Scientist: Which surface of the target does the binder cover?

Colleague: Mainly a face of strands and neighboring loops on an ACT domain-containing protein from Actinomycetota, mixing hydrophobic and charged side chains. All structures and outcomes here are predictions, with no measured affinities behind them.

Scientist: Here is the target: MSVKQLSVFIENKSGRVSEVTGILGESGINIRGFSVSDTAEFGILRLIVDRPEDAAHALRAAGFTVREDDVICIDLPDVPGGLAGVLKLVSDAGVNIEYVYSLIATYVVVNVADVERALHLLADKPVRLVGQAEIASA

And the starting binder: SERYKKLLEREDPELFERLEKAVKKVLKEKYGIVLREAVFLALDIVVKLYGFSDEEKEEYFESMSEEFAERLKRMLDDLFEAVEKEFEKWIREN

The predicted pose of the binder on its target:
């Protein structure tokens, strides 16, 4: 069970994030979480939204380069050490984490290179996986 | 250029794996970029630009600040060079 992430190629300027989020707002799309990753050469805006296909279409129509990828979404215990406990559980299962970022509520994105393999390794572990439908209605 | 565009349209997984590796190598060695997501986005831009007319390419870069467009063009030139070497190897092998 995975969730769609949009990765949007942006210029390293704050105005581009505002432009992207504005387009999504005008399209009636709810943003459930985001992360900005900067390289020396360009930026990447990561988005979790309620309607990823519609969002990708709207952004591409506006001229943005957008990539859709599957990511793992986990619901954390909202207690001290909750994130650390989940990340250790994932790592101990043999899953190599590429990056993590928070969403609304207690959801986090945990990105990995091979999502299907990671889901298999986590299937019998005490982690609460969250799907696209739950993210969309949150 | 039209020849490379046609090869890309076939969506051969082995060709794309070679292109990805070539892009990854340039990004790592010349730009210190190792994030897998960035490699995929960079390859997506290269593929998109092969599909653009000269006018579409001009409009694409005009949407950016002049400084960013110049920096991006330099990076893309390095990527095109690497990708085109892979295209030529593929053509010789196939």
């Amino acid at each position: 069970m995975s969730v769609k992430q949009l990765s949007v190629f942006i210029e390293n300027k704050s105005g581009r994030v505002s432009e992207v989020t504005g387009i999504l707002g005008e399209s009636g799309i709810n943003i459930r979480g985001f992360s900005v990753s900067d390289t020396a050469e360009f930026g990447i805006l990561r988005l979790i939204v309620d309607r990823p296909e519609d969002a990708a279409h709207a952004l591409r129509a506006a001229g943005f380069t957008v990539r859709e990828d599957d990511v793992i979404c986990i619901d954390l215990p909202d207690v001290p050490g909750g994130l650390a406990g989940v990340l250790k559980l994932v790592s101990d299962a043999g899953v190599n984490i590429e990056y993590v970022y928070s969403l609304i509520a207690t959801y986090v994105v945990v990105n990995v290179a091979d999502v299907e393999r990671a889901l298999h390794l986590l299937a019998d572990k005490p982690v609460r996986l969250v799907g696209q439908a739950e993210i969309a209605s949150a | 250029s039209e020849r490379y565009k046609k090869l890309l349209e076939r969506e051969d997984p082995e060709l794309f794996e070679r292109l990805e590796k070539a892009v990854k190598k340039v990004l790592k060695e010349k730009y210190g970029i190792v994030l897998r997501e960035a490699v995929f986005l960079a390859l997506d831009i290269v593929v998109k630009l092969y599909g653009f007319s000269d006018e579409e390419k001009e409009e694409y870069f005009e949407s950016m600040s002049e400084e960013f467009a110049e920096r991006l063009k330099r990076m893309l030139d390095d990527l095109f060079e690497a990708v085109e070497k892979e295209f030529e190897k593929w053509i010789r092998e196939n």

Each mutant carries swaps in the binder and is compared with the parent, the best design so far. What does R36Y+E37K do in helix 3? R36 forms a salt bridge with target E98, while E37 forms one with target R46 and hydrogen-bonds to Q5 and S7.

Colleague: Predicted binding is greatly reduced, and no reliable pose emerges. Both salt bridges presumably go, and lysine would face a like charge, but neither swap can be blamed alone.

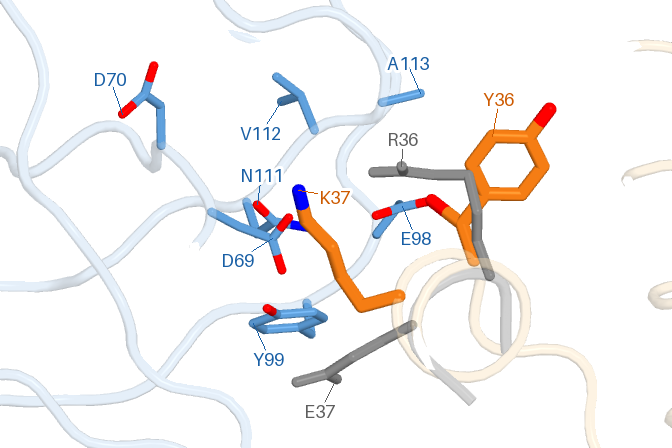
R36Y+E37K near target E98, Y99 and A113, with old side chains gray, new ones orange and target residues blue. Throughout, dashed lines are the polar contacts of just the one model drawn; the description keeps to bonds found in a majority of the models.

Scientist: And I45K+R71M? I45, in helix 3, rests on target F9 and T65; R71, in helix 5, pairs with target E41.

Colleague: That is predicted to be very harmful, leaving the binder's placement uncertain. A charge beside an aromatic ring and a lost salt bridge could each contribute.

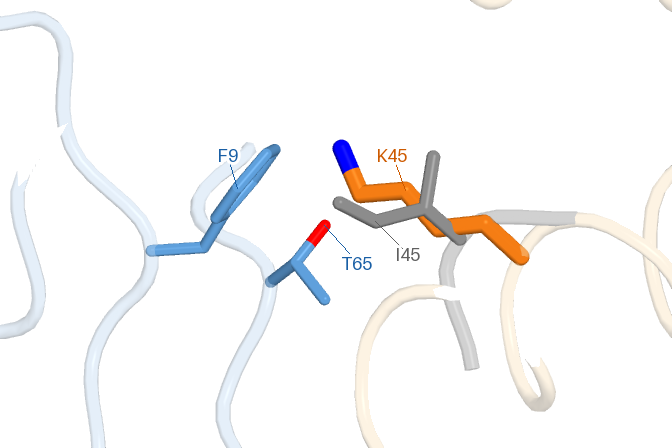
I45K with target F9 and T65.

Scientist: What about A38N+S65L? A38, in helix 3, touches target F42, and loop residue S65 hydrogen-bonds to target E11.

Colleague: The pair is predicted to be strongly deleterious, again without a trustworthy pose. Asparagine may crowd the ring, and leucine has no hydroxyl to offer the glutamate.

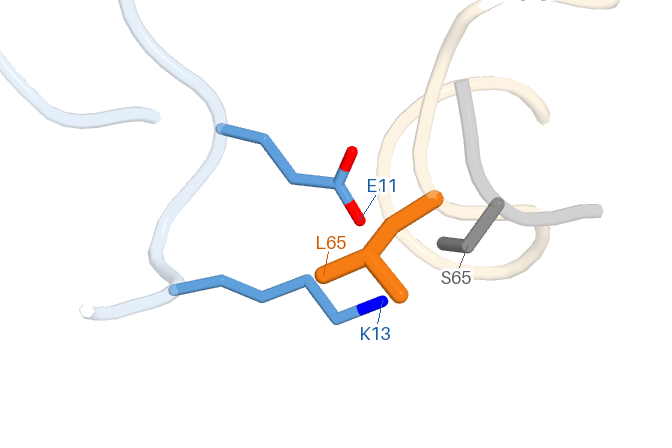
S65L laid onto the parent's pose, with target E11 and K13.

Scientist: Take A42M+M64F. A42, in helix 3, has no steady contact, and loop residue M64 only grazes target E11 and R16.

Colleague: Predicted binding is improved, so this becomes the parent. M42 reaches target F9 and F42, F64 meets F9 and E11, and binder I33 now touches target F42. Together the swaps probably bury those aromatic rings more fully.

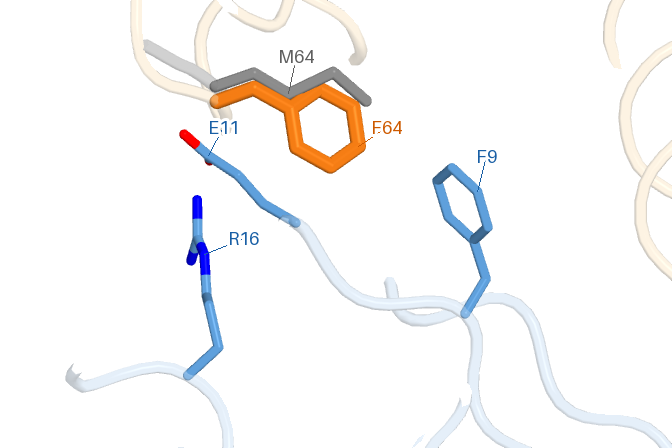
M64F with target F9, E11 and R16.

Scientist: How does S65A+F68Y fare? S65 bonds to target E11 through backbone and side chain; F68, in helix 5, lies against target F9, E11 and F42.

Colleague: It is predicted to be harmful. A65 keeps only the backbone bond. Y68 bonds to the backbone of target E41 but leaves both rings, and binder R71 loses its salt bridge. Any of these losses might matter.

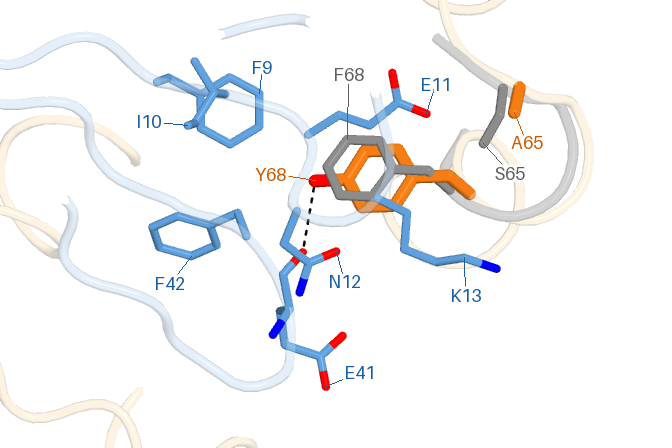
S65A+F68Y with target F9, E11, E41 and F42.

Scientist: And R36K+I45K? R36 now bonds to the backbone of target V112 besides contacting E98 and A113, and I45 covers target F9 and T65.

Colleague: Predicted binding is sharply reduced. K36 keeps the salt bridge and backbone bond. K45 touches target F9 and bonds to T65, but binder D44 loses its salt bridge with target R67. Both K45 mutants fare badly, suggesting that charge is unwelcome there, though neither isolates it.

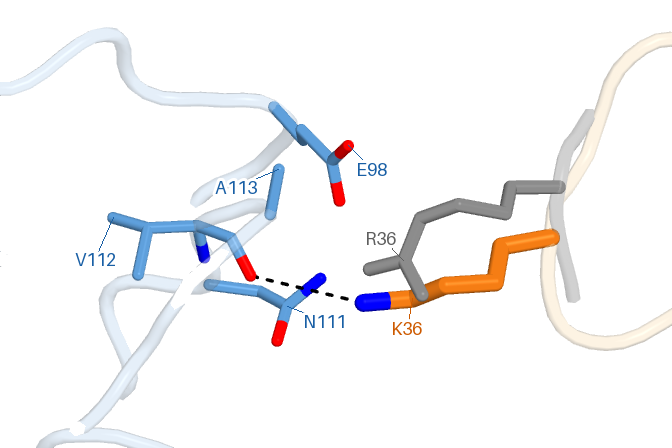
R36K with target E98, V112 and A113.

Scientist: What if the same isoleucine, on target F9 and T65, is shortened with I45V?

Colleague: The swap is predicted to be neutral, and the parent stays. Valine keeps target T65 and loses F9, so a smaller hydrophobic group seems sufficient.

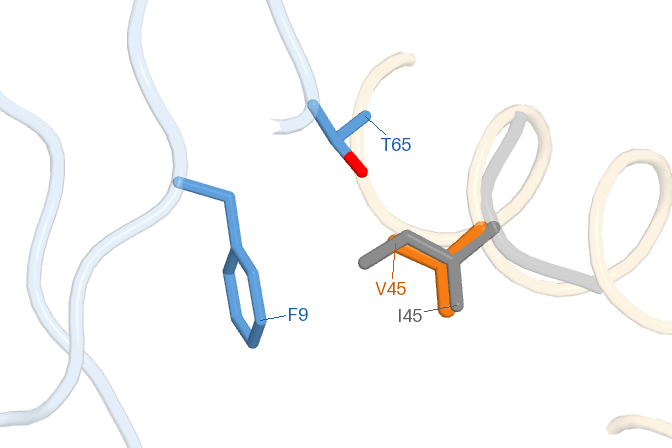
I45V with target F9 and T65.

Scientist: Consider L41Q. This helix 3 leucine sits against target S7, I44 and R67.

Colleague: Predicted binding is reduced. Glutamine still touches target I44 and R67 and bonds to the backbone of S7. That bond probably doesn't repay the cost of stripping water from an amide.

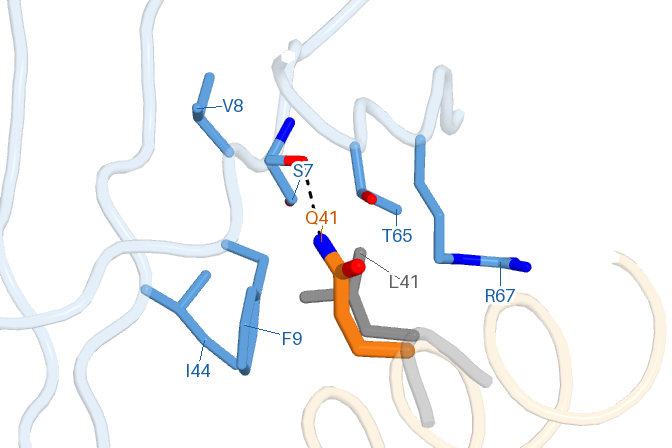
L41Q with target S7, I44 and R67.

Scientist: What happens with M42L+F68Y? Both original residues contact target F9 and F42.

Colleague: It is predicted to be deleterious. L42 keeps both contacts, while Y68 again trades them for the backbone of target E41. That makes tyrosine the likelier cause, without clearing leucine.

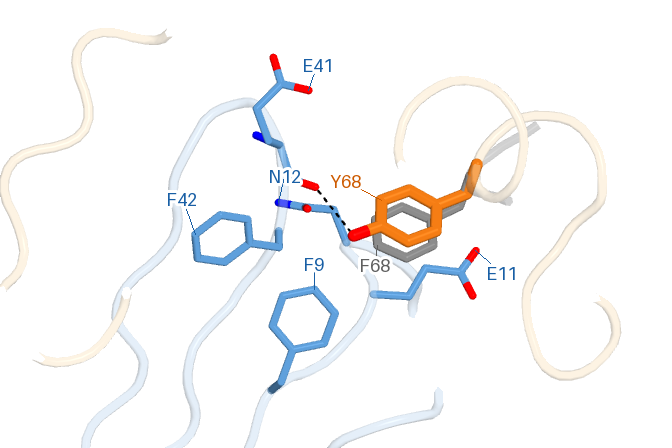
F68Y with target F9, E11, E41 and F42.

Scientist: And two loop swaps, I33N+S65N? I33 lies on target T39, E41 and F42, and S65 bonds to target E11.

Colleague: Predicted binding is reduced. N65 preserves both hydrogen bonds, whereas N33 only brushes target T39 and F42. Lost hydrophobic packing is a plausible, unisolated explanation.

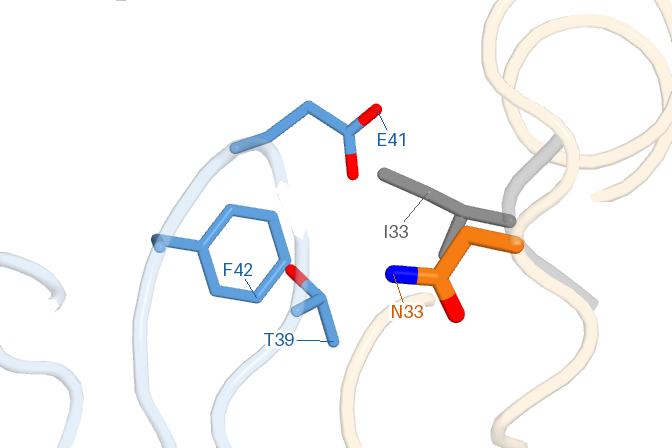
I33N with target T39, E41 and F42.

Scientist: How about R36M+F68Y? R36 engages target E98, V112 and A113; F68 meets target F9, E11 and F42.

Colleague: The combination is predicted to be harmful. Uncharged M36 hardly reaches target E98, Y68 leaves the rings as before, and binder S65 loses its backbone bond. The arginine's share is unclear.

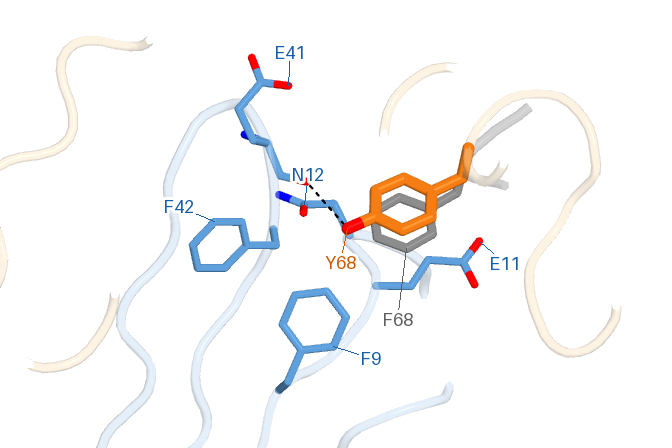
F68Y beside target F9, E11, E41 and F42.

Scientist: What of I33L+Y60F? I33 covers target T39, E41 and F42, while Y60, in helix 4, skims target F9 and T65.

Colleague: Predicted binding is essentially unchanged, so neither swap is kept. L33 retains all three contacts and F60 stays marginal. Binder R71 loses its salt bridge, which therefore looks dispensable.

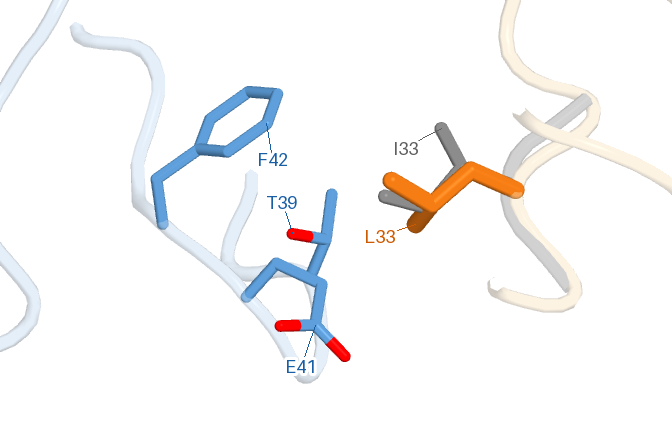
I33L with target T39, E41 and F42.

Scientist: And E37Q? The glutamate bonds to target Q5 and S7, touches I44 and pairs with R46.

Colleague: That swap is predicted to be deleterious. Glutamine hydrogen-bonds to target S7, R46 and Y99 but cannot form a salt bridge. Along with the earlier lysine mutant, this suggests the negative charge matters.

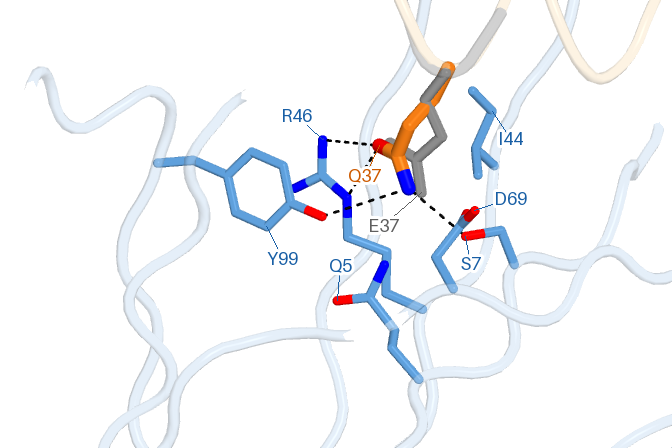
E37Q with target Q5, S7, R46 and Y99.

Scientist: What does K48Q do? This helix 3 lysine hydrogen-bonds to target T65.

Colleague: It is predicted to be beneficial, and the mutant becomes the parent. Q48 keeps the bond, and binder Y60 gains one to the same threonine. Perhaps a neutral amide suits this uncharged partner and leaves room for the tyrosine.

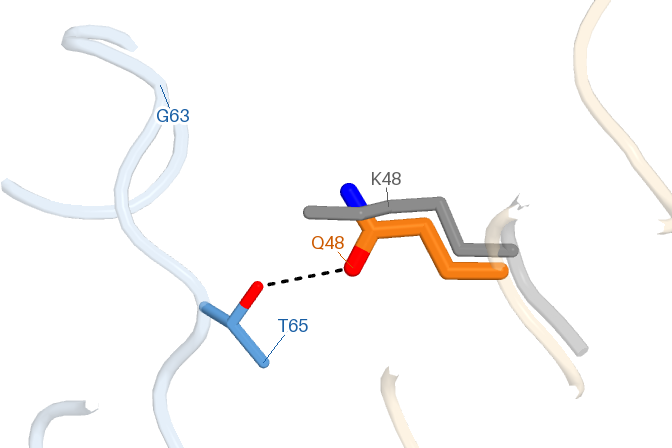
K48Q with target G63 and T65.

Scientist: And F68Y alone, where phenylalanine touches target F9, E11 and F42?

Colleague: Predicted binding is reduced. Y68 keeps target E11 and bonds to the backbone of E41 but loses both rings, even as binder L41 and M42 pick up target F9. This isolates the swap: the hydroxyl probably draws the ring away from better packing.

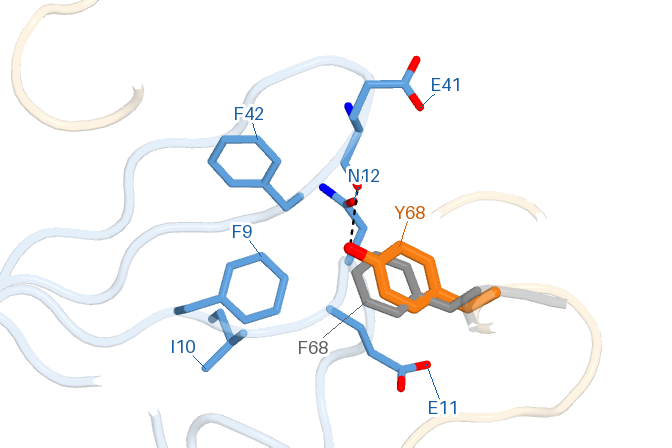
F68Y with target F9, E11, E41 and F42.

Scientist: What about A38V, where alanine touches target F42?

Colleague: It is predicted to be very harmful. Valine keeps that contact, but binder Y31 loses target E41, and binder I33 loses target T39 and E41. The extra bulk likely wedges that loop away, and crowding would fit the earlier asparagine mutant too.

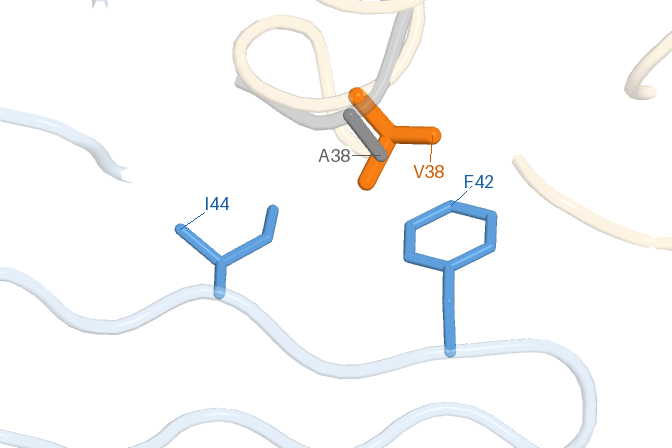
A38V with target F42 and I44.

Scientist: And S63Y+F64L? S63, in helix 4, bonds through its backbone to target R16, and binder F64 rests on target F9.

Colleague: Predicted binding is reduced. Y63 keeps that bond, adds one to target E19 and touches the target's own F64. However, L64 leaves target F9, and binder L41 loses target R67. The lost packing may outweigh the gains.

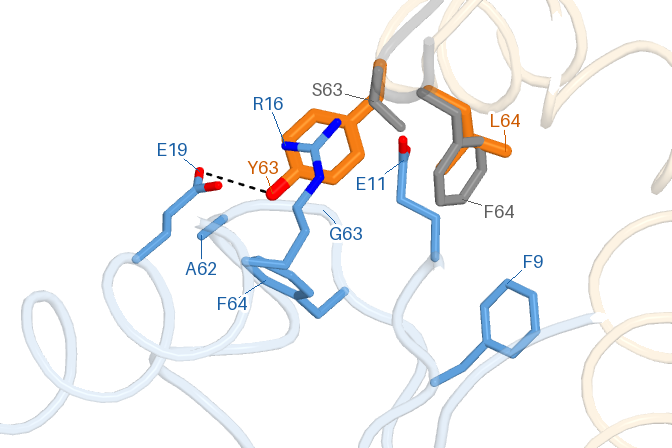
S63Y+F64L with target F9, R16, E19 and F64.

Scientist: Which design is best overall?

Colleague: The one carrying A42M+K48Q+M64F, whose predicted binding is greatly improved over the start, with a confidently modelled interface.

Its sequence is: SERYKKLLEREDPELFERLEKAVKKVLKEKYGIVLREAVFLMLDIVVQLYGFSDEEKEEYFESFSEEFAERLKRMLDDLFEAVEKEFEKWIREN

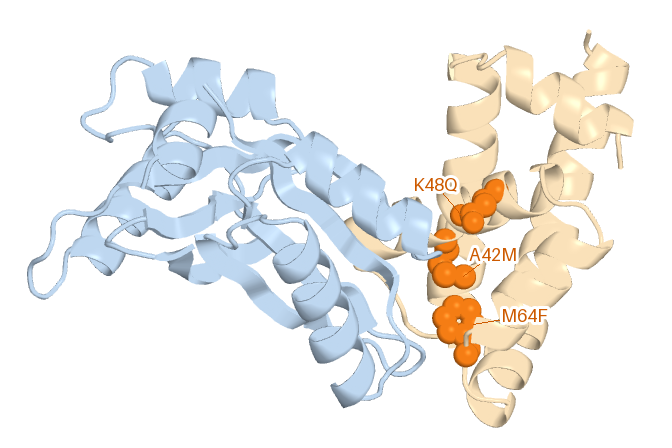
The final complex, with the target pale blue, the binder pale orange and side chains that differ from the start as orange spheres.

Scientist: So what does this target want from a binder?

Colleague: The predictions favor hydrophobic cover over target F9 and F42, supplied by binder M42, F64 and F68, with isoleucine or leucine at 33 and isoleucine or valine at 45. They favor leucine at 41 against target I44, and a small alanine at 38. Among polar binder positions, they favor glutamate at 37 facing target R46 and glutamine at 48 beside target T65. Binder R36 and S65 pair with target E98 and E11, though their value is never isolated.

They argue against bulk at 38, tyrosine at 68, losing the charge at 37 and, less certainly, lysine at 45. Above all, they discourage trading hydrophobic packing for an extra hydrogen bond.